Shaping a nanobody against a Hint domain-containing protein

This site on a Hedgehog/Intein (Hint) domain-containing protein from Paracoccaceae poses a mixed chemical problem. Its strands present methionine, tryptophan and tyrosine, while the surrounding loops are rich in glycine and acidic residues. A binder has to cover nonpolar surface without leaving charges or backbone groups cut off from both water and a partner.

The target sequence: MKTEPDEDLDLMPPAFAEGLDDWARGDGTPESPTYDRTDSARIAMNDRDFGACMELRKTDSVQRLRYMGELPIRPGSYVEITARIKALRGPLPMVRIATWPGGAGGQGIANLPSTGPLLRLVAHDVPVGLRLVIGPQAGPGVDLVWDDRALYAHVGLDLVGPDGGVVRIGDIAVRDVTRGHGPGHRALPGFAPAPI

The starting nanobody (VHH): QVQLQESGGGLVQPGGSLRLSCAASGFTFRRYPMSWVRQAPEKGLEWVSTINSDGGLTYYKDSVKGRFTVSRDNAKNTLYLQMNSLKPEDAAQYYCARVHFLPHLGGKLIITLRGQGTQVTVSS

Numbering is sequential along each chain and follows no antibody scheme. All structures and changes in binding here are predictions, not measurements. Each mutant in this ranked series is made from the current lead, initially the starting nanobody, and compared with it. Swaps are always in the binder.

1. Swapping N to D at position 52 and I to R at position 110 makes the modelled interaction much weaker. In the lead, N52 of CDR2 hydrogen-bonds to target Y152, and I110 of CDR3 grazes target T29, P30 and S32. Both swaps add charge, which is costly to bury, but the mutant has no reliable bound structure to show whether either pays that cost.

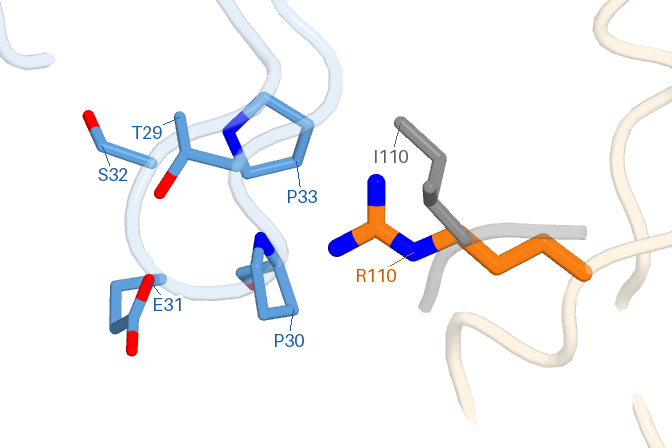
I to R at position 110 near target T29, P30, E31 and S32, with the old side chain gray, the new one orange and target residues blue. In every panel, a dashed line is a polar contact in that particular model; the text follows the consensus of the predictions, so the two can differ.

2. L to M at position 57, with L to I at position 105, is predicted to be deleterious. Both leucines make only glancing contact, L57 around target A104 and Y152, and L105 along target G26 to G28. The swaps are conservative and the mutant's placement is uncertain, so the contacts do not explain the loss.

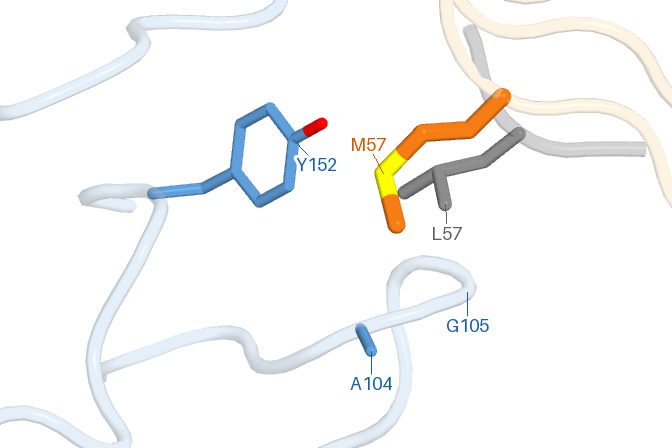
L to M at position 57, beside target A104, G105 and Y152.

3. This mutant combines R to N at position 31, R to F at position 98 and F to R at position 101, and the calculation strongly disfavors it. Binder R31 and R98 form salt bridges with target E18 and D21, respectively, while F101 rests on target G106. Neither asparagine nor phenylalanine can supply those ion pairs, a plausible cost, although the swap at 101 may also contribute.

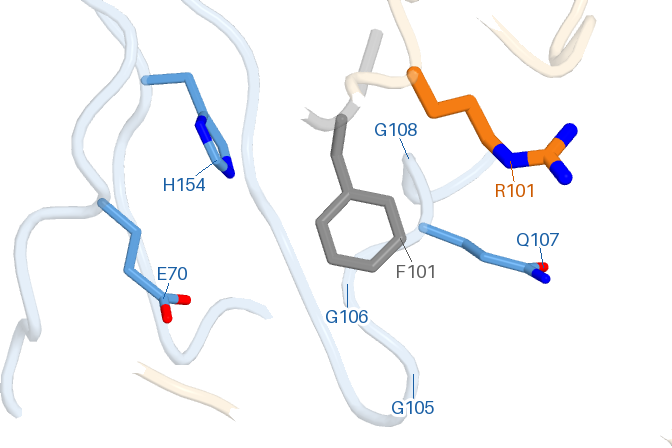
F to R at position 101, with target E70, G106, Q107 and H154.

4. With R to H at position 31 and H to P at position 104, predicted binding falls sharply. Histidine is shorter than arginine and mostly neutral, a poorer partner for target E18. Binder H104 lies against target W100 and hydrogen-bonds to the backbone of target G26. Proline cannot make that bond and may also distort CDR3.

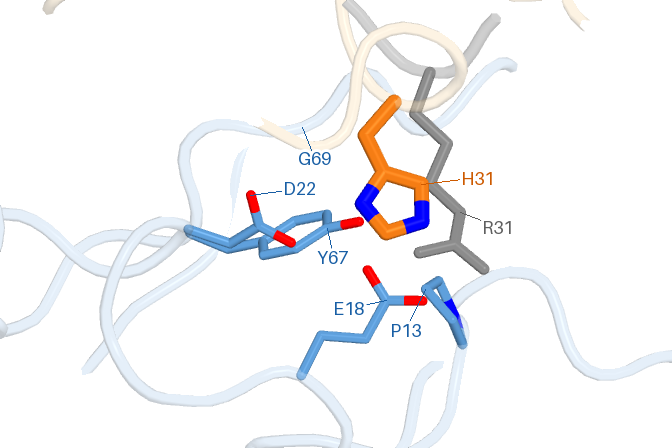
R to H at position 31, among target P13, E18, D22 and Y67.

5. R to G at position 31, S to R at position 53 and P to E at position 103 are together predicted to be highly deleterious. Glycine removes the side chain that reaches target P13 and E18. The small S53 hydrogen-bonds to target E70, where arginine may not fit despite its complementary charge. Glutamate replaces a nonpolar ring seated on target W100 and H154. Any of these could account for the result.

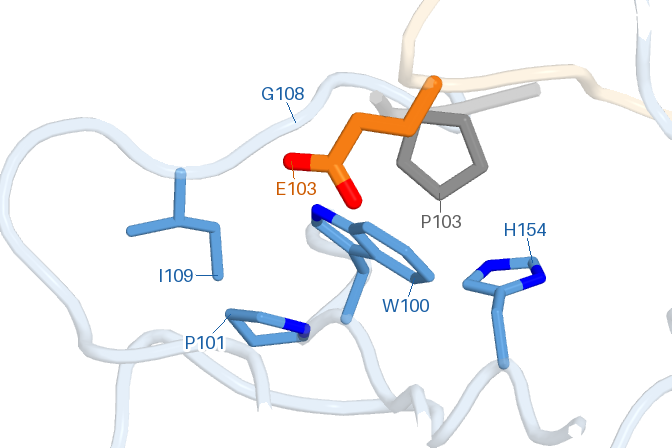
P to E at position 103, overlaid on the lead's pose near target W100, I109 and H154.

6. The modelled interaction weakens greatly on swapping L to V at position 102 and I to Y at position 111. Binder L102 sits against target G26, and I111 skims target P30 to S32. Valine shortens the reach and tyrosine adds bulk, so CDR3 may fit this loop less well, but no dependable structure confirms it.

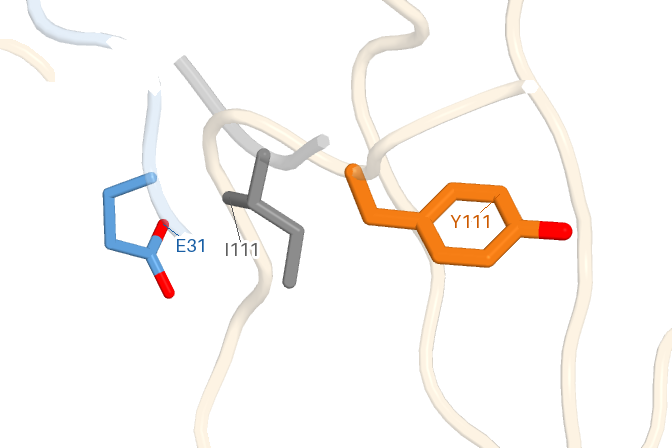
I to Y at position 111, next to target E31.

7. R to Y at position 31, L to F at position 102 and H to F at position 104 are heavily disfavored by the calculation. The new rings can reproduce neither R31's salt bridge to target E18 nor H104's hydrogen bond to target G26. Extra aromatic surface apparently fails to compensate.

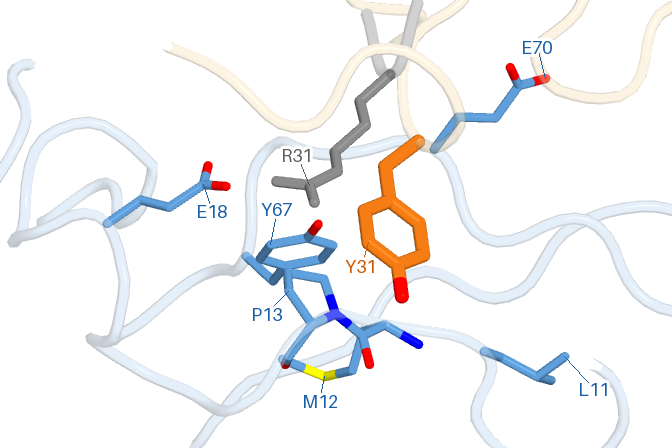
R to Y at position 31, with target P13, E18, Y67 and E70.

8. Pairing R to H at position 31 with L to F at position 102 gives a much weaker modelled interaction. The ion pair with target E18 is probably lost, and a larger ring may crowd target G26. Keeping binder H104 is not enough here, though the two swaps cannot be separated.

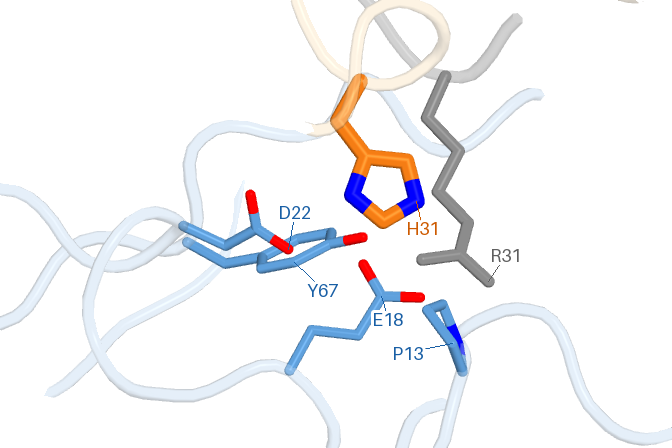
R to H at position 31, near target P13, E18, D22 and Y67.

9. H to L at position 100, with I to F at position 110, is strongly favored by the calculation, and this mutant becomes the current lead. Where H100 meets target M68, L100 reaches target R66 as well. Leucine plausibly suits the methionine and the hydrocarbon stem of the arginine. F110 lies along target G26, D27, G28 and S32, a loop that isoleucine only brushes. Elsewhere, binder I111 gains a backbone hydrogen bond with target S32, R98 settles on target M68 and L57 on target G103, while binder Y59 and F101 let go of target G105 and G106. The benefit belongs to the pair of swaps.

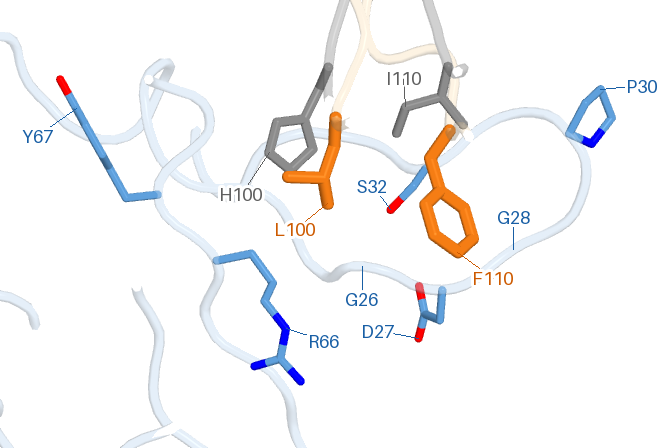
I to F at position 110 and H to L at position 100, with target G26, D27, G28, S32 and R66.

10. R to H at position 31, L to F at position 100 and F to I at position 110 weaken the modelled interaction severely. In this lead, R31 pairs with target E18 and D22, which histidine is unlikely to manage. The other swaps enlarge the side chain against target R66 and M68 and remove the ring from the target's G26 loop. The mutant cannot be placed reliably, leaving each swap's share unknown.

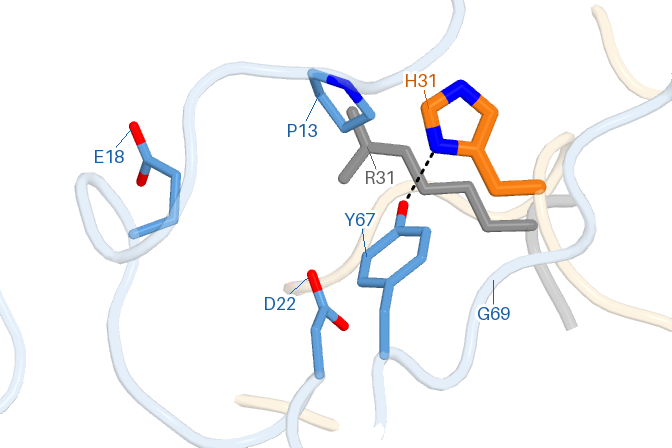
R to H at position 31, alongside target P13, E18, D22 and G69.

11. N to K at position 52 and L to Y at position 100 are predicted to be very deleterious. K52 trades the hydrogen bond to target Y152 for a salt bridge with target E70, and Y100 extends to target A24. However, the nanobody shifts. Although its Y59 gains contacts, L57 leaves target G103, R98 leaves target M68 and F110 leaves target G26. The larger side chains seem to buy local contacts at the expense of overall fit.

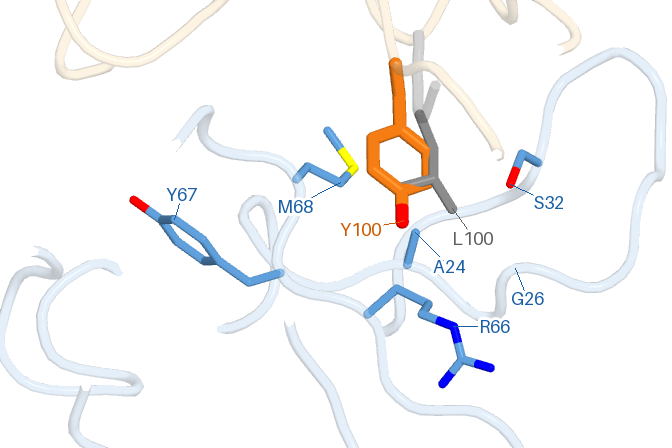
L to Y at position 100, among target A24, R66, Y67 and M68.

12. With P to A at position 33, N to T at position 52 and F to I at position 110, the modelled interaction gets stronger, and all three swaps pass into the current lead. T52 keeps the hydrogen bond to target Y152 and adds close contact with that ring and target E70, as suits a side chain bearing both a hydroxyl and a methyl. This may outweigh the reduced contact of A33 with target E70, I110 with the target loop and L57 with target Y152. A ring at position 110 is evidently dispensable in this combination.

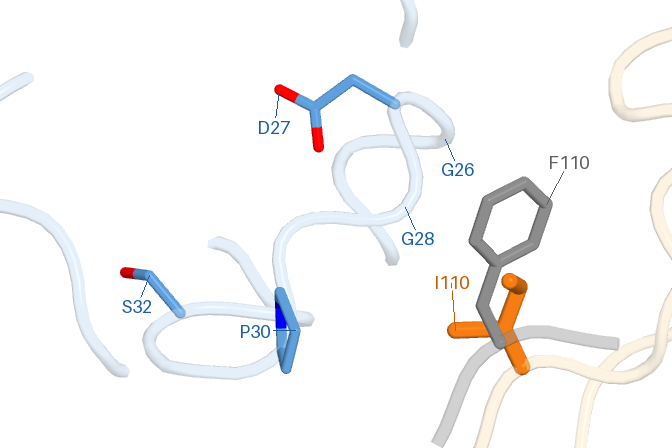
F to I at position 110, beside target G26, D27, G28 and S32.

13. The calculation disfavors R to F at position 31 combined with L to A at position 105. F31 keeps the contact with target P13 and the backbone hydrogen bond to target E70, and adds target L71. Neither residue at 105 holds a steady contact. Because R31 shows no salt bridge in this lead's model, the contacts leave the loss unexplained, though longer-range attraction to the acidic surface could matter.

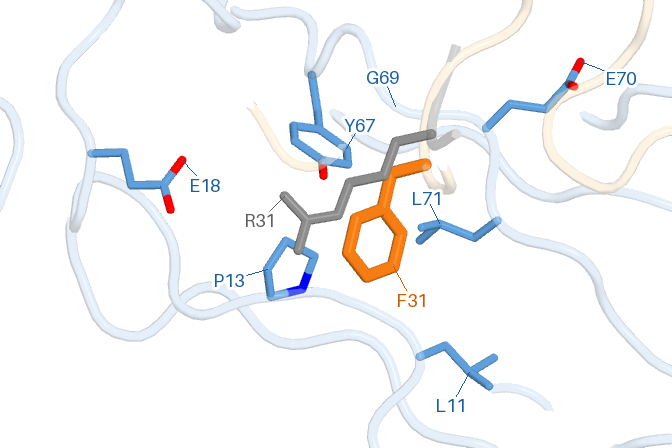
R to F at position 31, with target P13, E18, E70 and L71.

14. R to F at position 31, now with T to N at position 52, makes the modelled interaction far weaker. Restoring asparagine probably sacrifices threonine's snug fit against target E70 and Y152. The drop is larger than for the previous mutant, consistent with a preference for T52, but the two also differ at position 105 and this one has no trustworthy bound structure.

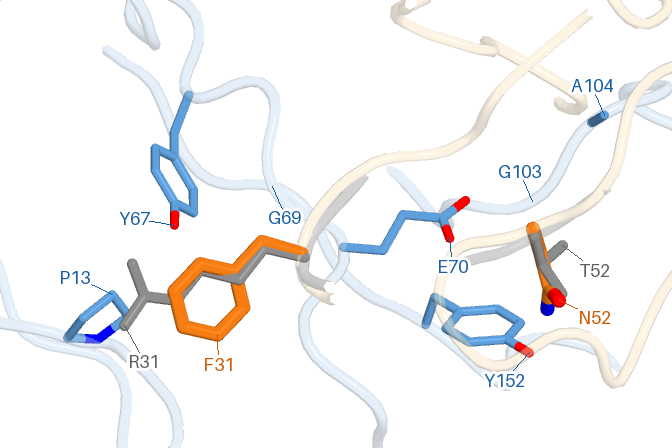
R to F at position 31 and T to N at position 52, overlaid on the lead's pose near target P13, E70 and Y152.

15. Swapping S to P at position 53 and F to Y at position 101 is predicted to be strongly deleterious. S53 hydrogen-bonds to target E70 through both backbone and side chain, and proline has neither an amide hydrogen nor a hydroxyl to offer. F101 hardly reaches target W100, so the proline is the likelier cause, though it is not tested alone.

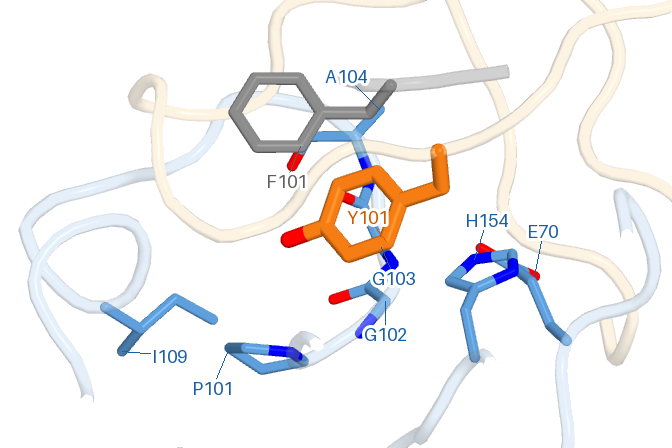
F to Y at position 101, superimposed on the lead's pose with target E70, G102, G103 and H154.

16. For L to F at position 100 and F to Y at position 101, the modelled interaction gets weaker. F100 adds target A24, R66 and Y67 to leucine's contacts with target M68 and W100, and Y101 leans on target W100. Yet the binder moves. Its CDR2 gains contacts, but R98 loses target M68 and a hydrogen bond to the target D21 backbone, and T112 loses target T34. As in mutant 11, a ring at position 100 may displace its neighbors.

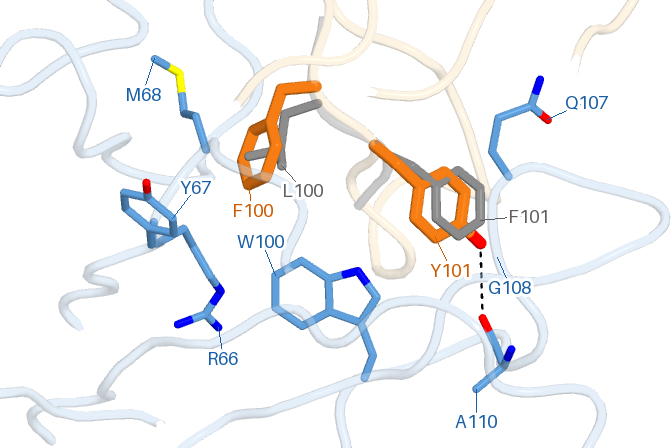
L to F at position 100 and F to Y at position 101, with target R66, Y67, M68 and W100.

17. Y to L at position 32 and G to L at position 56 are predicted to be highly beneficial, and both enter the current lead. Y32 touches target D22, M68 and G69, whereas L32 retains only M68. L56 merely grazes target L151 and Y152. The gains appear elsewhere, with binder L100 meeting target A24, I110 meeting target D27 and framework R114 meeting target E31. A smaller residue at 32 may let the nanobody seat better, but the local contacts do not explain so large a gain, and neither swap is isolated.

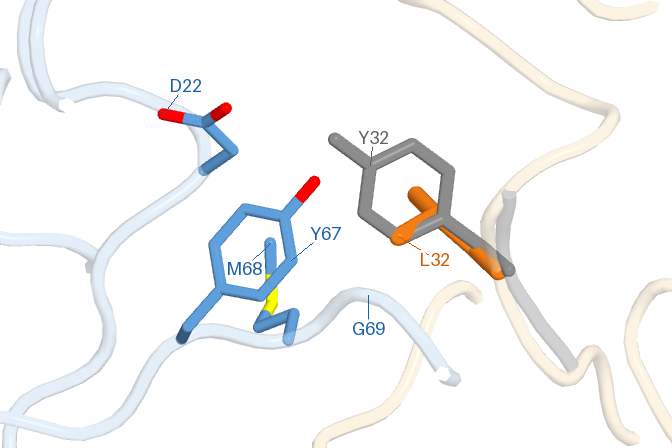
Y to L at position 32, near target D22, Y67, M68 and G69.

Mutant 17 ranks best overall, with much stronger predicted binding than the start. It differs from the start by L32, A33, T52, L56 and L100, position 110 having returned to isoleucine.

Its sequence: QVQLQESGGGLVQPGGSLRLSCAASGFTFRRLAMSWVRQAPEKGLEWVSTITSDGLLTYYKDSVKGRFTVSRDNAKNTLYLQMNSLKPEDAAQYYCARVLFLPHLGGKLIITLRGQGTQVTVSS

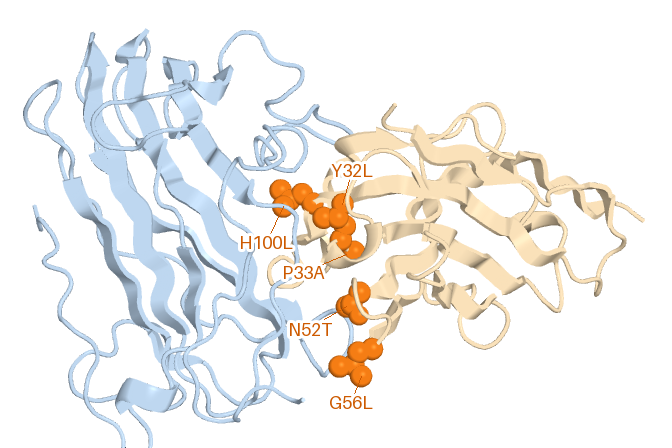
The whole final complex, with the target pale blue, the binder pale orange and side chains that differ from the start as orange spheres.

The predictions favor aliphatic side chains around target M68. Binder L32 and L100 both meet it, and L100 also reaches target A24, R66 and W100. Further along CDR3, L102 and H104 cover that tryptophan, while I110, the backbone of I111 and T112 engage the target loop from G26 to T34.

Around this patch, the favored design answers the target's acids with arginines: binder R31 for E18, R98 for D21 and R114 for E31. Near target E70 and Y152 it uses small hydrogen-bonding residues, namely binder T52, S53 and D54.

The calculations argue against replacing R31, putting aromatic rings at 100, placing charge at 52, or exchanging the hydrogen-bonding S53 and H104 for proline or bulkier groups. Since every mutant combines swaps, these preferences are inferences. What the predictions favor overall is side chains that fit without displacing the rest of the interface, even when larger ones would touch more of the target.